# Editing an antibody Fv against a DUF2642 domain-containing protein

The target is a DUF2642 domain-containing protein from Lacticaseibacillus: MLMAQRTTEIISILEDALLTKRPVQIHTIDKRKLHGVIDAITPGQVKPYADRSTVTITTAKGETRVQEYAIAKIAWA

The starting Fv, with its heavy chain (HC) and light chain (LC) each numbered sequentially: VH: DVQLQQSGAELVRPGASVKLSCKASGYSLTKIALHWVKQTPVHGLEWIGAIVPLIDFDAYSQKFKGKATKTADKSSSTAYMELRSLTSEDSAVYYCTINSLGSEDSDYWGQGTLVTVSS VL: DIVMTQSPKSMSMSVGERVTLSCKASENVGDDLSWYQQKPEQSPKLLIYGASTRYTGVPDRFTGSGSATDFTLTLSSVQAEDLADYYCGQDYDDPWTFGAGTKLELK

Here is the predicted structure of the unmutated complex.
């Protein structure tokens, strides 16, 4: 719990990372580790997922997508 | 057909620098990552890092930060790696590769460049 | 760094025998595990990615299995052209790391 990151901080870093293109390190709730540059944050378009954002990130493995809600931690790399 | 052509063997003195090249033919170094891998008999295969030229992103194994610098020239589809402050520990075969741990039909390796550091 | 441990270090086989090679990760790498073949004087070639998916053109006698920490490469019937070094590598976390390899020799 002490290492838990607040949702508002995660969103703030995501937005800054998208704007600045600074690399980030992301840990997901299913234990994925992603290191790369955020290309896009895309809101959900259909119910019930209209309030879910998809984060597109380019890593050394290529482009991948992760749901914003699945991000447990984000930090500047 | 995609080919990765690496520069020729290097015989260099300790303390010098060397710049290795990897030219991709039949393929553009735009949205994909190019990786560098070191191979020695003692340590086997070691990942040095990757570069994604389109977005100016690179990643390095911590071991090679400060030792290796990766760059790319998108117009010539050529990737470069400079090794500085060479020691005998840098003697190895160096490979460039595209998606070497990949998920698609994109397993391309250069032929390797032998670097020998001798006093 | 995630340590990849391969066993055996080497083995001698006759043509037609079944071979099982082991690769163990020091941490859970999910399915982010690849197998490579390297013949003398050549660069590595991808055999298996995603733990179990055969790369294009790889004969079906090569089978990858396992997940998380324990992975296996099986050759159902070894051929003379399979003489090579075999490496596993993970791309789950930086730095990407490889096992020390298994040398496959003919008797």
């Amino acid at each position: 719990m002490l290492m838990a990151q607040r949702t508002t901080e995660i969103i703030s870093i995501l937005e800054d990372a998208l704007l600045t293109k600074r690399p980030v390190q992301i840990h997901t709730i299913d234990k994925r580790k992603l290191h790369g540059v955020i290309d896009a944050i895309t809101p959900g378009q259909v119910k019930p997922y209209a309030d879910r954002s998809t984060v597109t990130i380019t890593t050394a493995k290529g482009e991948t997508r992760v749901q914003e809600y699945a991000i447990a931690k984000i930090a500047w790399a | 057909d995609v080919q990765l052509q690496q520069s020729g063997a290097e015989l260099v003195r300790p303390g010098a620098s060397v710049k290795l090249s990897c030219k991709a033919s039949g393929y553009s170094l735009t949205k994909i990552a190019l990786h560098w891998v070191k191979q020695t008999p003692v340590h086997g295969l070691e990942w040095i890092g990757a570069i994604v030229p389109l977005i100016d992103f690179d990643a390095y194994s911590q071991k090679f930060k400060g030792k290796a610098t990766k760059t790319a020239d998108k117009s010539s589809s050529t990737a470069y790696m400079e090794l500085r402050s060479l020691t005998s520990e840098d003697s190895a075969v160096y490979y460039c590769t595209i998606n070497s741990l990949g998920s698609e039909d994109s397993d391309y390796w250069g032929q390797g460049t032998l670097v020998t550091v001798s006093s | 760094d995630i340590v990849m441990t391969q066993s055996p270090k080497s083995m001698s086989m006759s043509v037609g025998e079944r071979v099982t090679l082991s690769c163990k990760a020091s941490e859970n790498v999910g399915d982010d595990l690849s197998w490579y073949q390297q013949k003398p004087e050549q660069s590595p070639k991808l055999l298996i990615y995603g733990a179990s998916t055969r790369y294009t053109g790889v004969p079906d006698r090569f089978t990858g299995s396992g997940s998380a920490t324990d992975f296996t490469l099986t050759l159902s019937s070894v051929q003379a052209e399979d003489l090579a070094d075999y490496y596993c590598g993970q791309d789950y976390d930086d730095p990407w790391t490889f096992g020390a390899g298994t040398k496959l020799e003919l008797k």

All structures here, and all verdicts on whether an edit helps, harms or preserves binding, are computed rather than measured.

## Around target Lys33, Ala60 and Lys61

The starting Fv is our working design. In CDR-H1, HC His35 rests against target Ala60 and hydrogen-bonds to its backbone. With HC H35T, is predicted binding weaker or stronger?

Result: Weaker. The variant has no reliable modelled placement, so its contacts are unknown. Threonine can form hydrogen bonds too, but it is probably too short to reach the backbone that histidine holds.

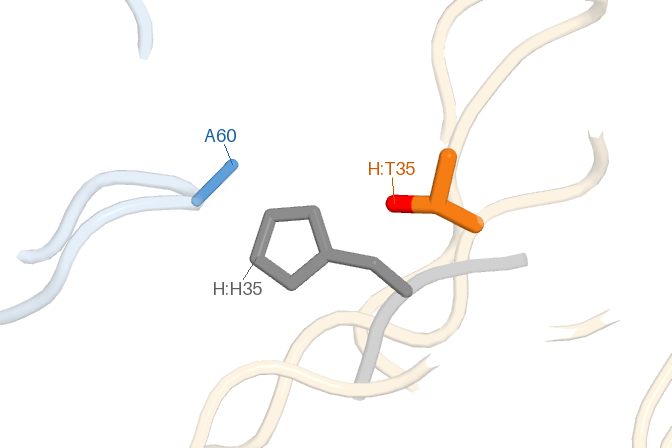
HC H35T is shown beside target Ala60, with the old side chain gray, the new one orange and target residues blue. Here and below, any dashes link polar atoms that lie close in one sampled model; a bond that most other predictions lack is treated as absent in the text.

The next design combines HC A50T, HC F57H and LC D32N. HC Ala50 only grazes target Ala60, HC Phe57 lies against target Pro23, His35, Gly36 and Val37, and LC Asp32 forms a salt bridge with target Lys61. A colleague expects poorer binding than the working design's. Do the predictions agree?

Result: Yes, predicted binding falls, and how the variant would sit is uncertain. Histidine brings polarity to a largely nonpolar patch, asparagine lacks the charge for a salt bridge, and threonine adds bulk near target Ala60. Any of these could be responsible.

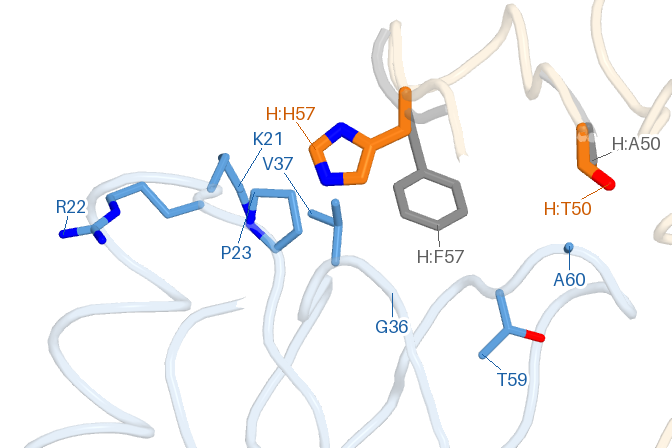
HC F57H and A50T are overlaid on the earlier design's pose, with target Lys21, Arg22, Pro23, Gly36, Val37, Thr59 and Ala60.

In CDR-L3, LC Asp91 packs against target Lys61, pairs with its charge and hydrogen-bonds to it through the binder's backbone. LC Tyr92 hydrogen-bonds to the backbone of target Lys31 and leans on target Lys33, which LC Asp93 also touches and holds in a salt bridge. Should LC D91N, Y92L and D93Y together count as a predicted gain of binding?

Result: No, the design is predicted to lose binding, and no trustworthy arrangement emerges. Removing negative charge opposite the lysines is a plausible cause, but so is losing the tyrosine at LC 92.

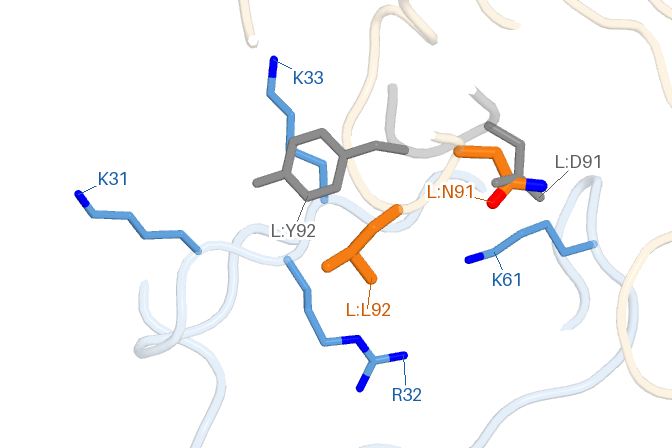
LC D91N and Y92L appear with target Lys31, Arg32, Lys33 and Lys61.

Now take LC D32Y, D91A and D93Q, which replace the aspartates paired with target Lys61 (LC 32 and 91) and Lys33 (LC 93). If your budget covers only variants expected to improve binding, does this one qualify?

Result: It doesn't; computed binding goes down, and the docking is unresolved. None of the new side chains is charged, which likely leaves the lysines poorly compensated, though the blame cannot be divided among the edits.

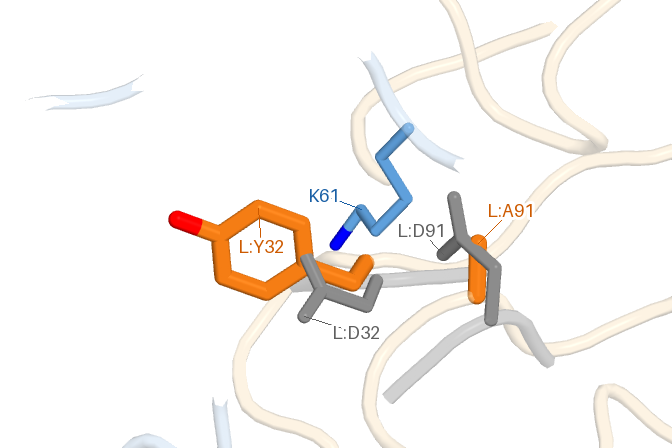
LC D32Y and D91A are superimposed on the earlier design's pose beside target Lys61.

LC D93L alone replaces the aspartate that touches target Lys33 and pairs with its charge. Would it leave predicted binding unaffected?

Result: No, binding is predicted to drop, with no dependable picture of the complex. Leucine could lie along a lysine's carbon chain but cannot balance its charged tip. Tyrosine and glutamine, tried here in combinations, are also uncharged, so the acid probably matters.

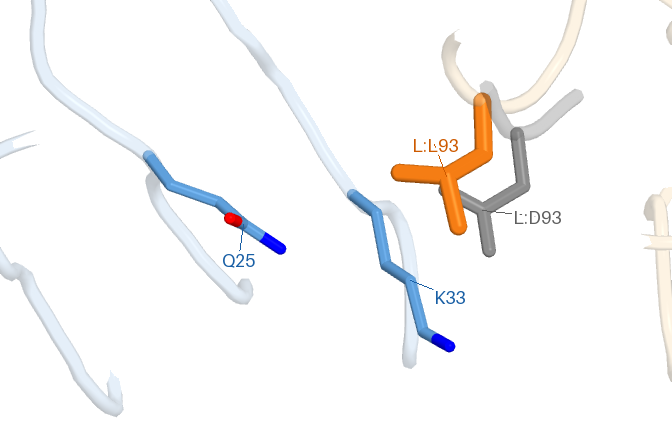
LC D93L is shown with target Gln25 and Lys33.

LC D32L makes the same swap in CDR-L1, at the aspartate that bridges to target Lys61. Does it make a better binder in the model?

Result: No, a worse one is predicted, and its position on the target is unclear. Together with the asparagine and tyrosine variants, this suggests that Lys61 needs a negative charge here even while LC Asp91 remains.

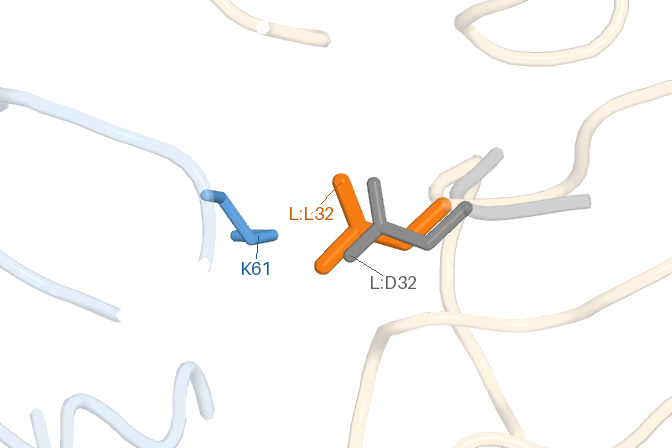
LC D32L is shown with target Lys61.

HC Ala33 sets its methyl group against target Ala60. Is the binder with HC A33Y expected to be weaker or stronger?

Result: Weaker, by prediction, and without a convincing binding mode. Where one alanine touches another the backbones are already close, so a tyrosine ring probably has too little room.

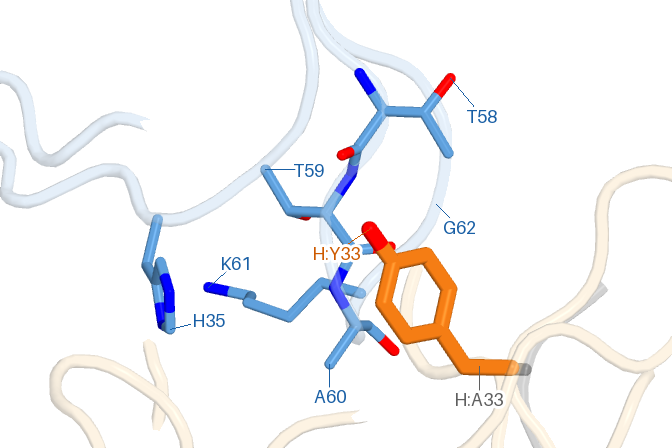
HC A33Y is laid over the earlier design's pose, with target His35, Thr58, Thr59, Ala60, Lys61 and Gly62.

LC Y92L, now on its own, replaces the tyrosine that contacts target Lys33 and the backbone of target Lys31. Is a colleague right to expect poorer binding than the working design's?

Result: Yes, predicted binding is poorer, and again the complex cannot be placed with confidence. Leucine has neither a hydroxyl for hydrogen bonding nor a flat ring to lay against a lysine, and either loss could matter. The working design is still the starting Fv.

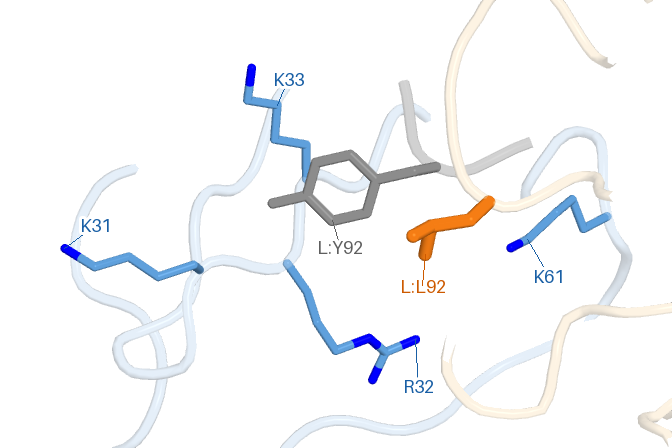
LC Y92L appears with target Lys31, Arg32, Lys33 and Lys61.

## CDR-L1 and CDR-H2

LC Gly30 makes no lasting contact with the target. Should LC G30L be considered a gain-of-binding variant in the model?

Result: Yes, the predicted gain is large. LC Leu30 packs against target Lys31 and Arg32. Both have long carbon chains beneath their charged ends, and leucine probably covers surface that glycine left bare, without removing any acidic partner. LC G30L joins the working design.

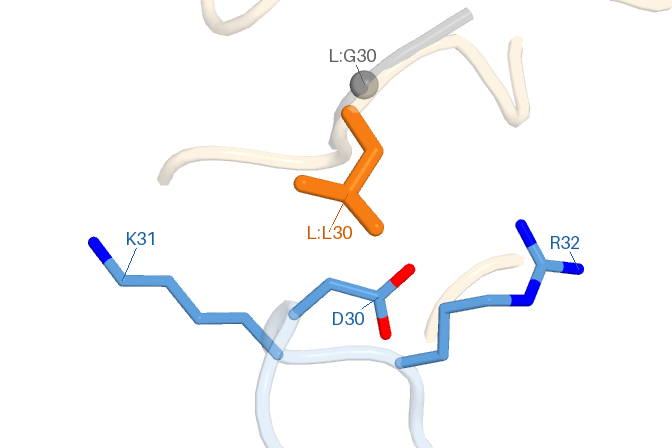
LC G30L is shown with target Asp30, Lys31 and Arg32.

HC Ile55 sits against Val37 and Thr58 on the target's strands, and HC I55V shortens it by one carbon. Would that earn a place in a budget reserved for predicted improvements?

Result: It qualifies; computed binding goes up. Valine touches the same residues, so the contacts do not explain the gain, though the smaller side chain may fit more easily. The working design now carries HC I55V as well.

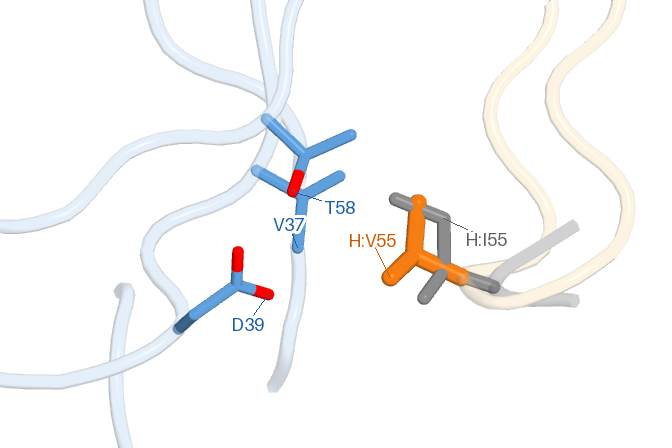
HC I55V is shown with target Val37, Asp39 and Thr58.

## The CDR3 loops and their neighbours

In CDR-H3, neither HC Gly102 nor HC Glu104 touches the target consistently, while LC Trp96 packs against target Ala60 and Lys61. Would HC G102K, HC E104K and LC W96Y together leave modelled binding unaffected?

Result: No, binding is predicted to rise. HC Lys102 lies against target Glu63 and forms a salt bridge with it, HC Lys104 stays out of steady contact, and LC Tyr96 keeps Lys61 but no longer touches Ala60.

Unedited residues join in too. HC Asn99 hydrogen-bonds to the backbone of target Ala60, while HC Leu101 meets target Thr58 and forms a backbone-to-backbone hydrogen bond with Glu63. The new charge pair may draw CDR-H3 inward, and the smaller ring may make room, but this design cannot separate those effects. All three edits enter the working design.

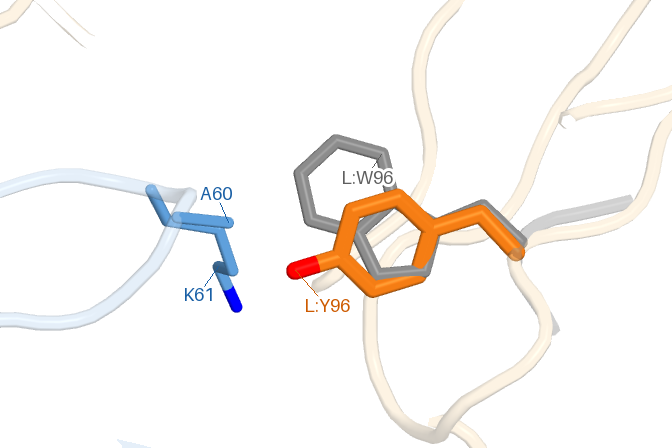
LC W96Y is shown with target Ala60 and Lys61.

Next come HC V55I, LC D91W and LC D94H. HC Val55 touches target Val37 and Thr58, LC Asp91 holds target Lys61 by charge, packing and a backbone hydrogen bond, and LC Asp94 hydrogen-bonds to target His35. Do these edits make a better predicted binder?

Result: No, a far worse one is predicted. HC Ile55 keeps the same neighbours, and LC His94 retains a hydrogen bond to target His35 while adding packing. LC Trp91 keeps only the backbone hydrogen bond to Lys61. The contacts that HC Asn99 and Leu101 had gained also disappear.

A bulky ring replacing a salt bridge is a natural suspect. However, the design also undoes the helpful valine edit and changes LC 94, so tryptophan cannot take the blame alone.

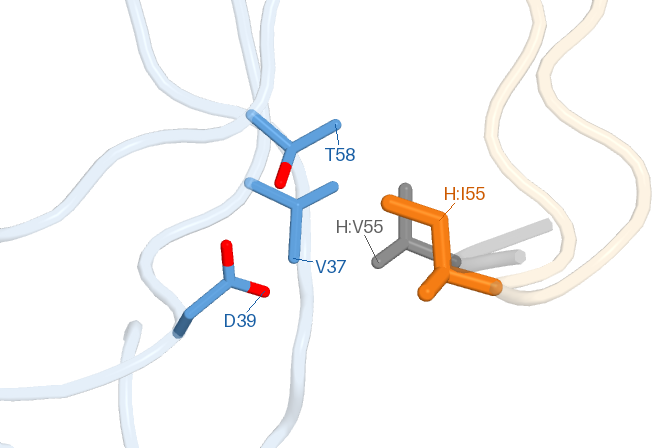
HC V55I is shown with target Val37, Asp39 and Thr58.

LC Tyr96 rests on target Lys61, and LC Y96W restores the original residue while keeping the CDR-H3 lysines. Is predicted binding weaker or stronger?

Result: Weaker. Tryptophan touches target Ala60 again as well as Lys61, so an added contact need not be an improvement. This edit isolates LC 96 and shows that tyrosine is favored in this setting, perhaps because it crowds the target's loop less. Tyrosine stays.

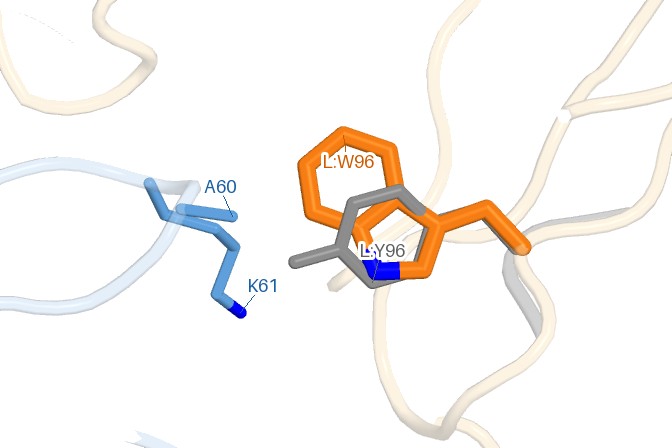
LC Y96W is shown with target Ala60 and Lys61.

## CDR-L2, CDR-H1 and CDR-H2

LC Tyr55, in CDR-L2, has no steady partner on the target. A colleague thinks LC Y55K will bind more poorly than the working design. Does the prediction bear that out?

Result: No, predicted binding is comparable. Lysine finds no partner either, which probably explains why so different a side chain matters so little. The edit is not kept.

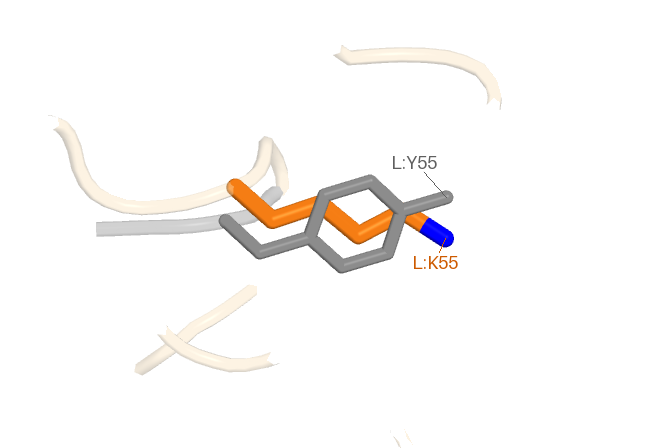
LC Y55K is shown, with no target residue near enough to draw.

HC Thr30, in CDR-H1, makes no persistent contact with the target. Should HC T30D count as a predicted gain of binding?

Result: No, the computed effect is about neutral. Aspartate makes no steady contact, and an added acid presumably helps little unless it can reach a positive group. The working design keeps threonine.

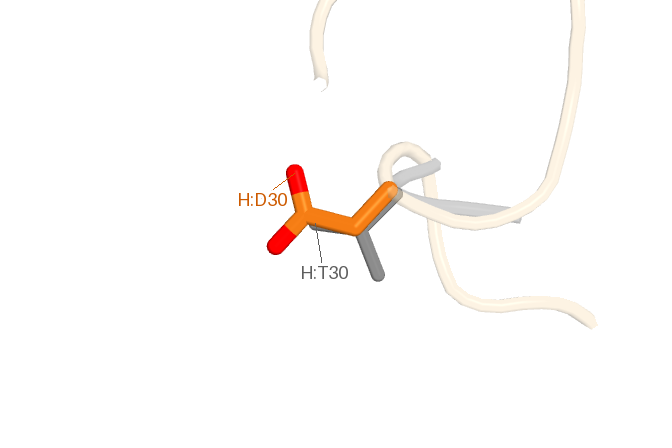
HC T30D is shown, with no target residue within drawing range.

HC Asp58 follows Phe57 in CDR-H2 but has no regular contact with the target. With funds only for expected improvements, would you order HC D58N?

Result: It doesn't qualify; predicted binding is essentially flat. Asparagine does not engage the target either. Unlike the aspartates facing the lysines, this one seems free to lose its charge. The working design is unchanged.

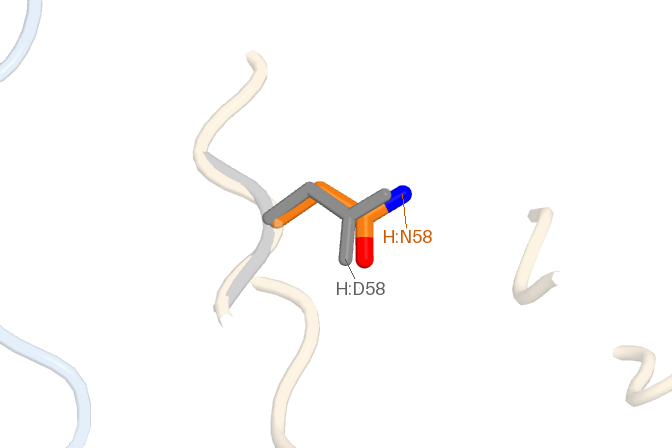
HC D58N is shown, with no target residue close enough to include.

## What the target wants

The best design carries HC I55V, G102K and E104K with LC G30L and W96Y. It is predicted to bind far better than the start, through a confidently modelled interface.

Its sequence is: VH: DVQLQQSGAELVRPGASVKLSCKASGYSLTKIALHWVKQTPVHGLEWIGAIVPLVDFDAYSQKFKGKATKTADKSSSTAYMELRSLTSEDSAVYYCTINSLKSKDSDYWGQGTLVTVSS VL: DIVMTQSPKSMSMSVGERVTLSCKASENVLDDLSWYQQKPEQSPKLLIYGASTRYTGVPDRFTGSGSATDFTLTLSSVQAEDLADYYCGQDYDDPYTFGAGTKLELK

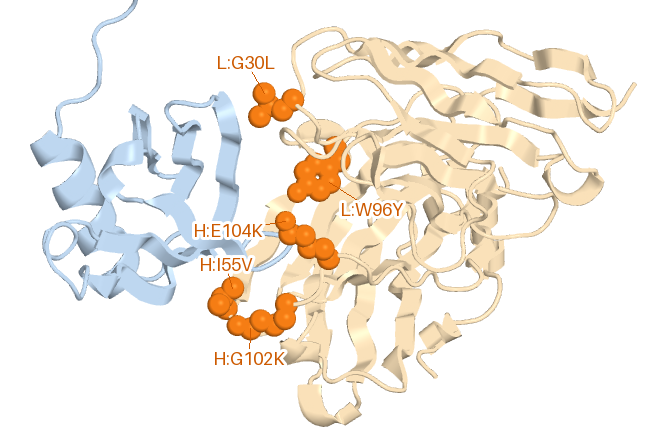
The final complex shows the target in pale blue, the binder in pale orange and the side chains that differ from the start as orange spheres.

The predictions favor a binder that surrounds the target's loop at Ala60 and Lys61. Against Ala60, they favor a small residue at HC 33 and histidine's reach at HC 35. Against Lys61, they favor aspartate at LC 32 and tyrosine over tryptophan at LC 96. Aspartate at LC 91 also looks worth keeping, although it was only changed in combinations.

Along target Lys31, Arg32 and Lys33, the preferred arrangement is nonpolar leucine at LC 30, tyrosine at LC 92 and acidic aspartate at LC 93, with LC Asp94 hydrogen-bonding to nearby target His35. The patch around target Val37 is covered by compact HC Val55 and aromatic HC Phe57. Target Glu63 pairs with HC Lys102, while HC Asn99 and Leu101 hydrogen-bond to the target's backbone, though neither CDR-H3 edit was tested alone.

The predictions argue against neutralizing the acids that face the lysines, putting large rings close to Ala60, or replacing the hydrogen-bonding side chains at HC 35 and LC 92. They give little reason to edit LC 55, HC 30 or HC 58, where neither the old nor the new residues engage the target.